# An antibody Fv against a dinitrogenase cofactor biosynthesis domain

The target is a dinitrogenase iron-molybdenum cofactor biosynthesis domain-containing protein from Methanomassiliicoccales.

Target sequence: MEADKPRMTLDGYYHWISVNGERYEMDVIIHRDGSVTERFEELSIPYKYGFHIPLSEAELDFLKQEKPKKVIIGCGYKGMMDLTLGAKEFMKSFDYVAKTTQDAIQIINEGKEQDFVAIMHVKC

Starting heavy (HC) and light (LC) chains, each numbered sequentially: VH: EVQLQQSGVELVRAGSSVKMSCKASGYTFTLYQMNWVKQRPGQGLEWIGYNNPVNGPSTYNEKFKGKTTLTVDKSSNTAYMQLRSLTSEDSAVYFCARDNYRLSDGALDYWGQGTTLTVSS VL: DIQMTQIPSSLSASLGDRVSISCRASQDIYEDLNWYQQKPDGTIKLLIYFADKLHSGVPSRFSGSGSGTDYSLTISNLEQEDIATYFCQQFDKDTITFGGGTKLEIK

Predicted structure:
């Protein structure tokens, strides 16, 4: 029996996200195994425009190794994190959704798909 | 230690141009945006714009478009501001300030000491 | 553009006092508000970011609060070194706007 990933409970508000009661005040990756690490946002700084750091393809290579059934992208509580053109092209190989971070939290909490990776932007 | 060292006092004639510098040290220059701020004597702070030190397009407060050009030299960790067609209204102290996205977008966590510009007629 | 109204423009207080400075935005800025101190010699430093978070090295007698359109900076137990002009600053998507400043003097 493959170990079942525990059902996740997320909460959050502008500038933070909580994953199973543990609070993070920066952007995070929720890995396929349920572990949480900090987003490598600095890899997307070359794509920055104005005050906005998008999600670029430079951050996405780890998805080739994890091969999740679904990718959930929280684009910020105001929905302001864009995907670069290269990121959109990269993501054609994946079943993904890109929503506000509030909506992404709701999707994960509903639990209809447990085999996922999430990338969660916690600011604009 | 993060430091922003600005170039010295400028005394220039109306109608001319001036270029001032802001040399950064103590951090990875290309990870942080540099902002510029104007302060006329006895007055408040007025944001001019910023330059992204990696890929370079500047964004300007609309009031300063056409007046200013913001550039960087990544090899020397130095940001520059050029002001053109100077008038007495350009007499002010000009600050560079680092934007630290890890704190909050638009949080200017370290400031240069300021460059005083006096425009004579 | 978002307008920032800072009140009062000047303030006189005694050592040891508790003082508060108000900053109002013309629309909701979602706690994207920072506070700066400009000393009499002209040097500027960040005090508070994201409405209520204390920047590294800033004494705990400084605090920020607020939400929506209304924000304040509070200095408890006022000290001589707190003589300065204080500015609020908002961040919007593409722009930075400062309040008009509050000059703090000691009686």
């Amino acid at each position: 029996m493959e170990a079942d990933k525990p059902r996740m409970t997320l909460d959050g508000y502008y500038h933070w996200i909580s994953v199973n009661g543990e609070r993070y005040e920066m952007d995070v990756i929720i890995h396929r195994d349920g572990s949480v690490t900090e987003r490598f946002e600095e890899l997307s700084i070359p794509y920055k425009y104005g005050f906005h750091i998008p999600l670029s393809e430079a951050e996405l290579d780890f998805l080739k190794q994890e091969k999740p059934k679904k990718v959930i992208i929280g684009c910020g509580y105001k929905g302001m994190m864009d995907l670069t053109l290269g990121a959109k092209e990269f993501m054609k190989s994946f079943d993904y959704v890109a929503k506000t971070t509030q909506d992404a939290i709701q999707i994960i909490n509903e639990g209809k798909e447990q085999d996922f990776v999430a990338i969660m932007h916690v600011k604009c | 230690e993060v430091q922003l060292q600005q170039s010295g006092v400028e005394l220039v004639r109306a109608g001319s141009s001036v270029k001032m510098s802001c040399k950064a040290s103590g951090y990875t220059f290309t990870l942080y945006q540099m902002n510029w701020v104007k302060q006329r004597p006895g007055q408040g702070l007025e944001w001019i714009g910023y330059n992204n030190p990696v890929n370079g397009p500047s964004t300007y407060n609309e009031k300063f478009k056409g007046k200013t050009t913001l550039t960087v030299d990544k090899s020397s960790n130095t940001a520059y501001m050029q002001l053109r067609s100077l008038t007495s209204e350009d007499s002010a102290v000009y600050f560079c300030a680092r934007d630290n996205y890890r704190l909050s977008d638009g949080a200017l966590d370290y400031w240069g000491q300021g460059t005083t510009l006096t425009v004579s007629s | 553009d978002i307008q920032m109204t800072q009140i009062p423009s000047s303030l006189s207080a005694s050592l040891g006092d508790r003082v508060s400075i108000s900053c109002r935005a013309s629309q909701d800025i979602y706690e994207d508000l920072n506070w700066y101190q400009q000393k009499p010699d002209g040097t500027i430093k960040l005090l508070i970011y994201f409405a209520d978070k204390l920047h590294s090295g800033v004494p705990s007698r400084f605090s920020g609060s607020g939400s929506g359109t209304d924000y304040s900076l509070t200095i408890s137990n006022l000290e001589q070194e707190d003589i300065a002009t204080y500015f609020c600053q908002q961040f919007d998507k593409d722009t930075i706007t400062f309040g008009g400043g509050t000059k703090l003097e000691i009686k």

All structures here are computed models, and all binding outcomes are predictions drawn from them.

## The CDR-H3 loop and nearby aromatics

The first candidate changes HC Gly106, a CDR-H3 residue that grazes target Phe51, to Lys. With this mutation, the binder is predicted to hold the target far more loosely. No reliable pose emerges, perhaps because the site lacks room for a long side chain.

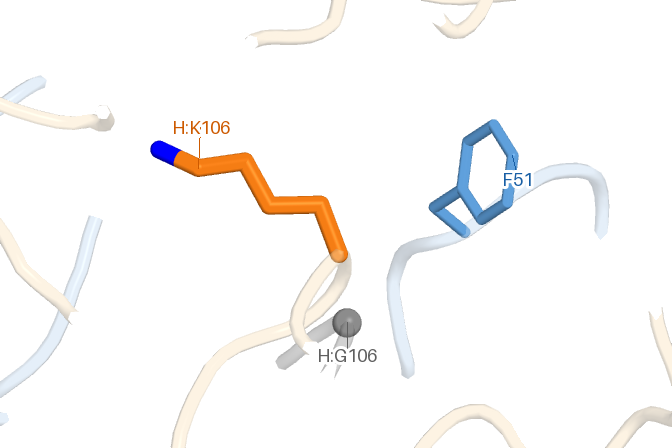
HC Gly106 to Lys beside target Phe51, with the old residue gray, the new orange and the target blue. In every panel, a dashed line is a polar contact in that particular model; only those that persist from model to model count as bonds in the text.

The next candidate combines HC Tyr50 to Thr, HC Asn52 to Gln and HC Tyr101 to Leu. The first two, in CDR-H2, hydrogen-bond to the target backbone at Gly50 and Lys48 respectively, while HC Tyr101 rests against target Glu41, Ile45 and Ile53. The variant is expected to bind far less tightly than the parent, the best design so far. Without a dependable pose, the cause stays open.

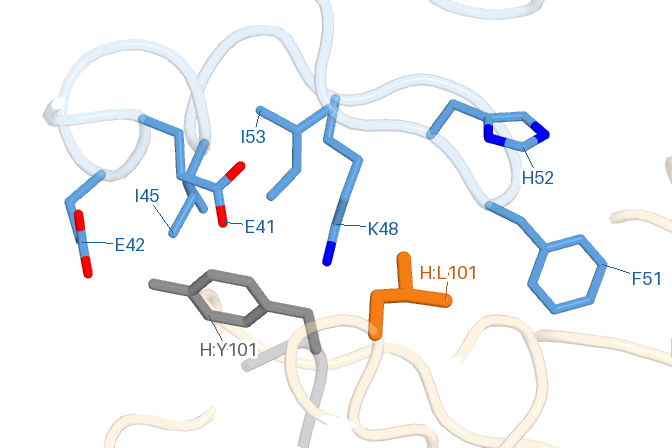
HC Tyr101 to Leu among target Glu41, Ile45 and Ile53.

HC Tyr101 to Ile is paired with LC Phe50 to Met, replacing a CDR-L2 ring that touches target Tyr14 and His15. Incorporating both is predicted to reduce affinity sharply. The pose is again uncertain, and either missing ring could be responsible.

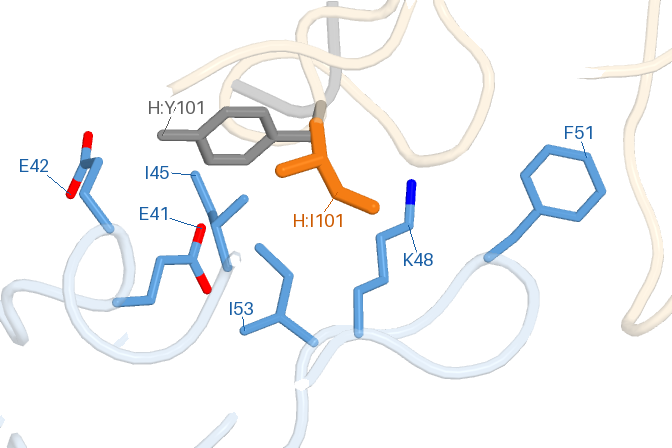
HC Tyr101 to Ile near target Glu41, Ile45 and Ile53.

## Packing at target Phe51 and the surrounding charges

LC Phe91 to Ala shortens a CDR-L3 side chain lying against target Phe51. Predicted affinity goes up, and this candidate becomes the parent. The alanine still touches Phe51, while LC Phe50 trades target Tyr14 for Lys123 and the HC Leu103 backbone bonds to that lysine. Removing bulk may let neighboring loops settle more favorably.

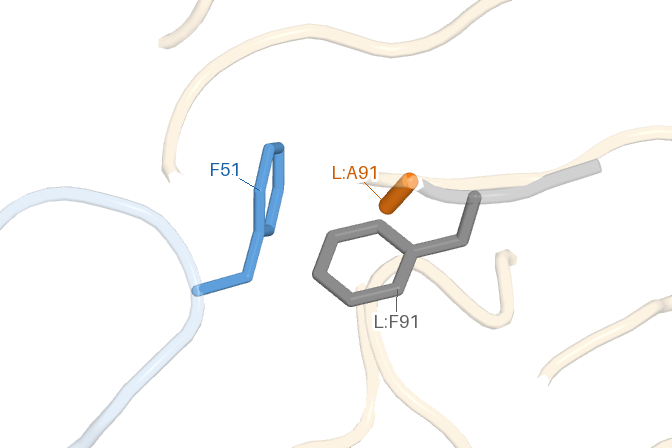
LC Phe91 to Ala beside target Phe51.

HC Arg102 to Lys and LC Lys53 to Arg exchange basic residues that form salt bridges with target Glu38 and Glu25, respectively. The pair amounts to a predicted upgrade and is carried forward. Both bridges persist, as does the like charge of target Arg23 near LC position 53, so the contacts do not explain the gain.

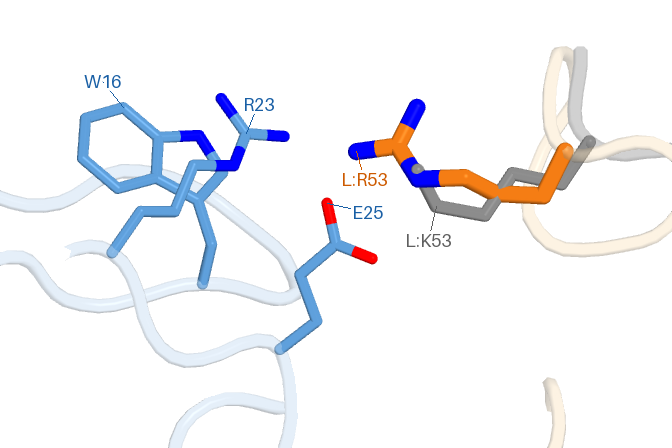
LC Lys53 to Arg near target Trp16, Arg23 and Glu25.

HC Asp105 to Asn neutralizes a CDR-H3 residue that touches target Phe51 and pairs with target Lys123. Against the parent, its modeled binding is judged worse. The asparagine only brushes target Phe51 and His52, which in this setting probably fails to repay the lost salt bridge.

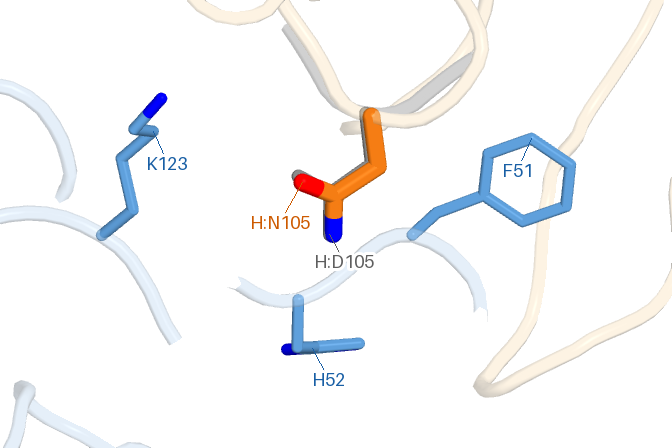
HC Asp105 to Asn near target Phe51, His52 and Lys123.

HC Asp105 to Asn returns with LC Tyr30 to Asp, replacing a CDR-L1 ring that contacts target Tyr14, Lys78 and Cys124. Once both are in place, modeled binding is much looser. LC Asp30 gains a salt bridge to Lys78 but loses Cys124, and the HC position 105 bridge disappears. The new ion pair apparently cannot offset the losses.

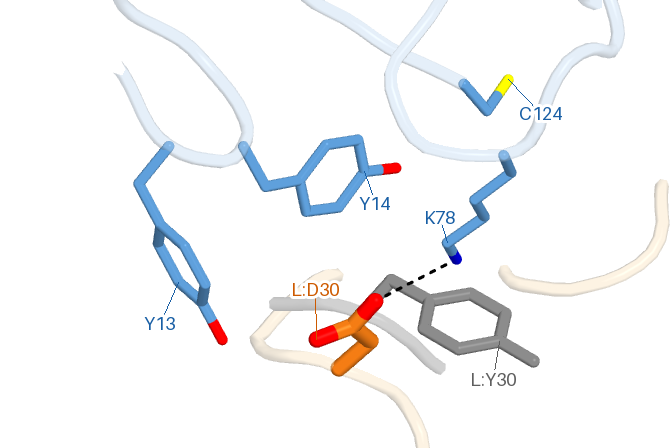
LC Tyr30 to Asp among target Tyr14, Lys78 and Cys124.

HC Tyr50 to Trp, HC Tyr101 to Leu and LC Phe50 to Tyr alter rings that meet the target around Phe51, Ile45 and His15, respectively. By prediction, this candidate should bind far less tightly than the parent. All three positions keep their partners, so the contacts offer no clear explanation.

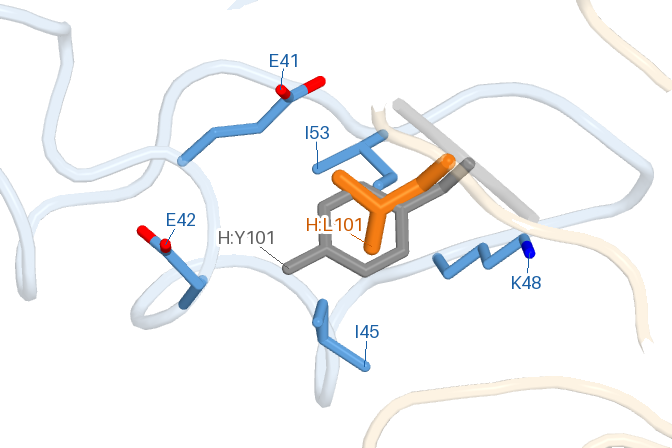
HC Tyr101 to Leu near target Glu41, Ile45 and Ile53.

Another candidate joins HC Asp99 to Glu, LC Arg53 to Ser and LC Ala91 to Tyr. The CDR-H3 aspartate pairs with target Lys48, the arginine pairs with target Glu25, and the alanine touches target Phe51. Incorporating the three is expected to reduce affinity greatly. HC Glu99 keeps its bridge, but LC Ser53 loses steady contact, and HC Leu103 and HC Asp105 release target Lys123. The missing charge and the restored bulk at LC position 91 are both plausible causes.

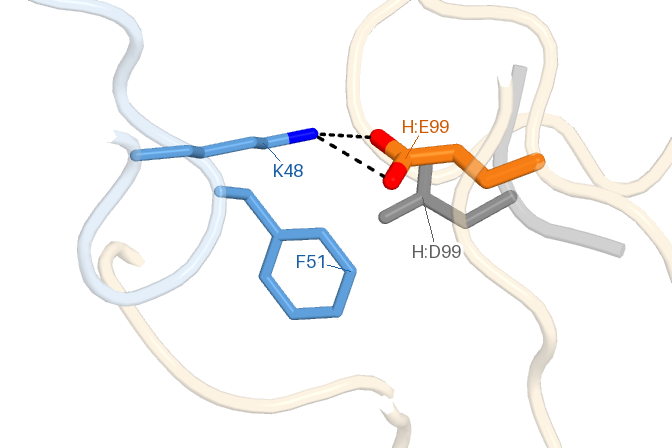
HC Asp99 to Glu beside target Lys48 and Phe51.

HC Val54 to Ala, at a CDR-H2 site skimming target Pro46, accompanies HC Asp99 to Glu and HC Asp105 to Asn, at the partners of target Lys48 and Lys123. Computed affinity rises, and all three enter the parent. HC Ala54 settles against Pro46, HC Glu99 retains Lys48, and HC Asn105 hydrogen-bonds to target His52. Since the asparagine alone is unfavorable, its companions may help position it.

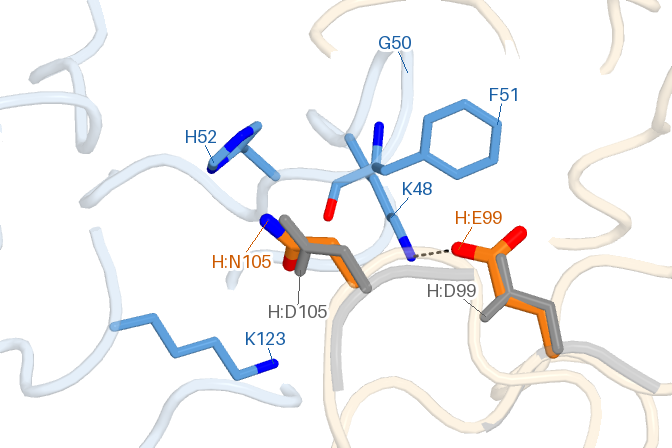
HC Asp105 to Asn and HC Asp99 to Glu near target Lys48, Phe51, His52 and Lys123.

## Where CDR-H3 meets the light-chain loops

HC Glu99 to Lys reverses the charge facing target Lys48, while LC Tyr30 to Ile and LC Asp32 to Pro alter contacts around target Tyr14 and His15. The set is a large predicted downgrade. No trustworthy pose results; charge repulsion, lost ring packing or a distorted CDR-L1 could each contribute.

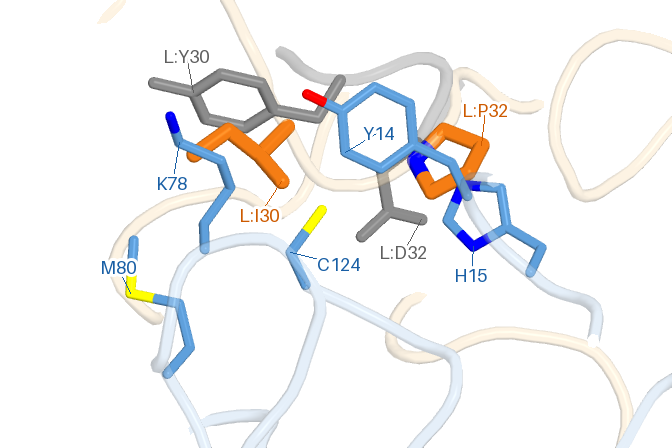
LC Tyr30 to Ile and LC Asp32 to Pro, laid onto the parent's pose near target Tyr14, His15 and Lys78.

HC Leu103 to Gln changes a residue that holds target Lys123 through its backbone. Modeled binding is judged about equivalent, and the parent stays. The hydrogen bond survives, probably because it asks little of the side chain.

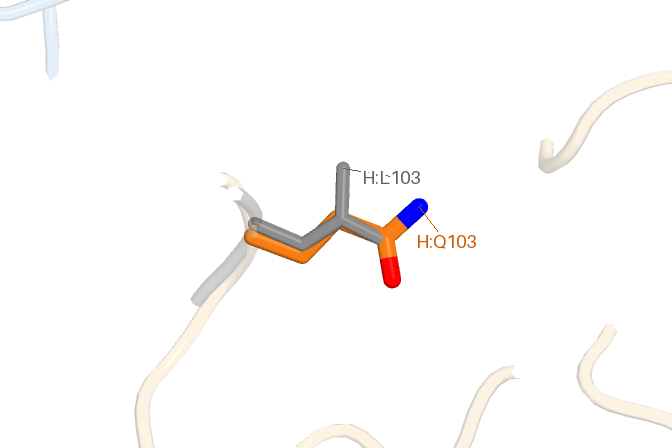
HC Leu103 to Gln, with no target residue close enough to draw.

HC Glu99 to Asp shortens the residue touching target Lys48 and Phe51, and HC Gly106 to Pro stiffens the loop where it grazes Phe51. With both present, the binder is predicted to hold more loosely. The proline meets Phe51, but the aspartate leaves it, and HC Asn105 loses its bond to target His52. A shift in CDR-H3 shape may be the cause.

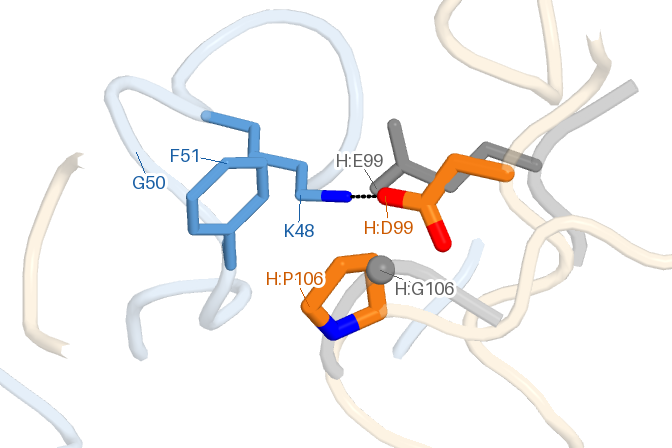
HC Glu99 to Asp and HC Gly106 to Pro near target Lys48, Gly50 and Phe51.

HC Ser104 to Thr and LC Asp92 to Phe change residues in marginal contact with target Lys123 and Phe51, while LC Phe50 to Asp removes a ring from target His15 and Lys123. The candidate is expected to bind much less tightly than the parent. LC Asp50 hydrogen-bonds to target Tyr14 and His15, but LC Tyr30 loses its hold on both. The new polar contacts may be a poor exchange for aromatic packing.

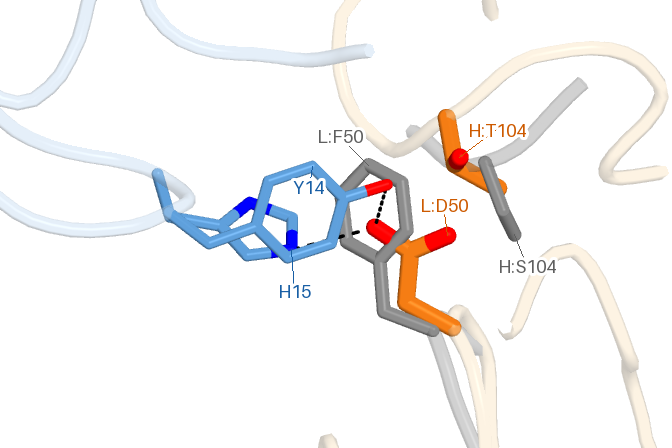
LC Phe50 to Asp and HC Ser104 to Thr near target Tyr14 and His15, with the parent laid onto the new pose.

HC Gly106 to Asp comes with LC Ile96 to Phe, which enlarges a CDR-L3 residue resting on target Phe51. Incorporating them lowers predicted affinity steeply. The aspartate pairs with target Lys123, yet LC Phe96, HC Glu99 and HC Asn105 all lose their packing against Phe51, suggesting that added bulk disrupts its seat.

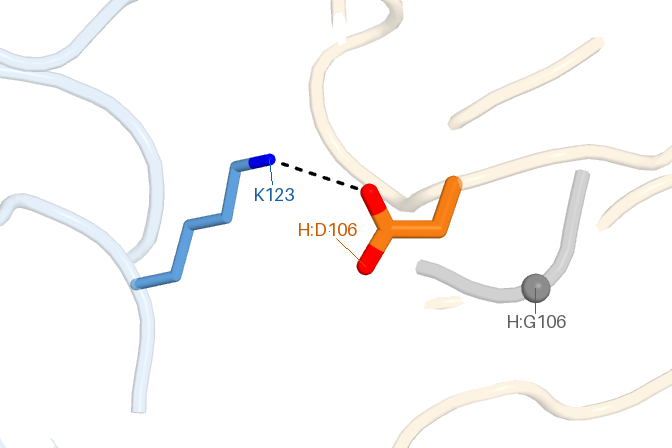
HC Gly106 to Asp beside target Lys123, with the parent laid onto the new pose.

HC Asn35 to Tyr in CDR-H1, HC Asn105 to Asp and LC Ile96 to Glu all alter residues bordering target Phe51, the first only lightly. Computed affinity falls far below the parent's. HC Asp105 lacks the bond to target His52, and HC Tyr50 loses its hydrogen bond and its Phe51 contact. Placing two carboxylates beside a nonpolar ring is probably costly.

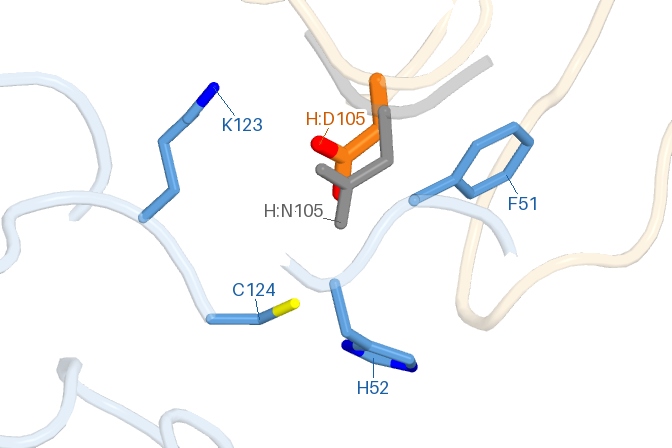
HC Asn105 to Asp near target Phe51, His52 and Lys123.

## The whole interface

The best design, predicted to bind far better than the start, carries HC Val54 to Ala, HC Asp99 to Glu, HC Arg102 to Lys, HC Asp105 to Asn, LC Lys53 to Arg and LC Phe91 to Ala.

Its sequence: VH: EVQLQQSGVELVRAGSSVKMSCKASGYTFTLYQMNWVKQRPGQGLEWIGYNNPANGPSTYNEKFKGKTTLTVDKSSNTAYMQLRSLTSEDSAVYFCARENYKLSNGALDYWGQGTTLTVSS VL: DIQMTQIPSSLSASLGDRVSISCRASQDIYEDLNWYQQKPDGTIKLLIYFADRLHSGVPSRFSGSGSGTDYSLTISNLEQEDIATYFCQQADKDTITFGGGTKLEIK

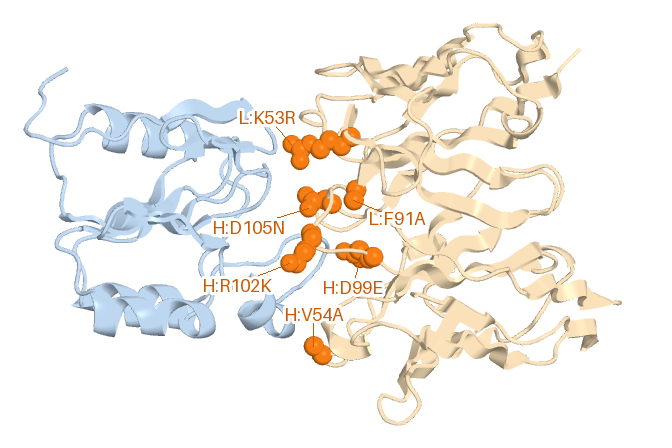
The final complex, with the target pale blue, the binder pale orange and the mutated side chains as orange spheres.

The predictions favor an uncrowded seat for target Phe51, with small LC Ala91 and HC Gly106, aliphatic LC Ile96 and aromatic HC Tyr50. They also favor keeping HC Tyr101 against the target helix and LC Tyr30 and LC Phe50 near target Tyr14 and His15, though these rings are tested only in combinations.

Around this core, the favored charges are complementary: an acid at HC 99 for target Lys48, and bases at HC 102 and LC 53 for target Glu38 and Glu25. Neutral HC Asn105 is favored only in the company of HC Ala54 and HC Glu99, while HC 103 tolerates a polar replacement. The models argue against adding bulk or extra charge around target Phe51, and against trading the outer aromatic contacts for new polar ones.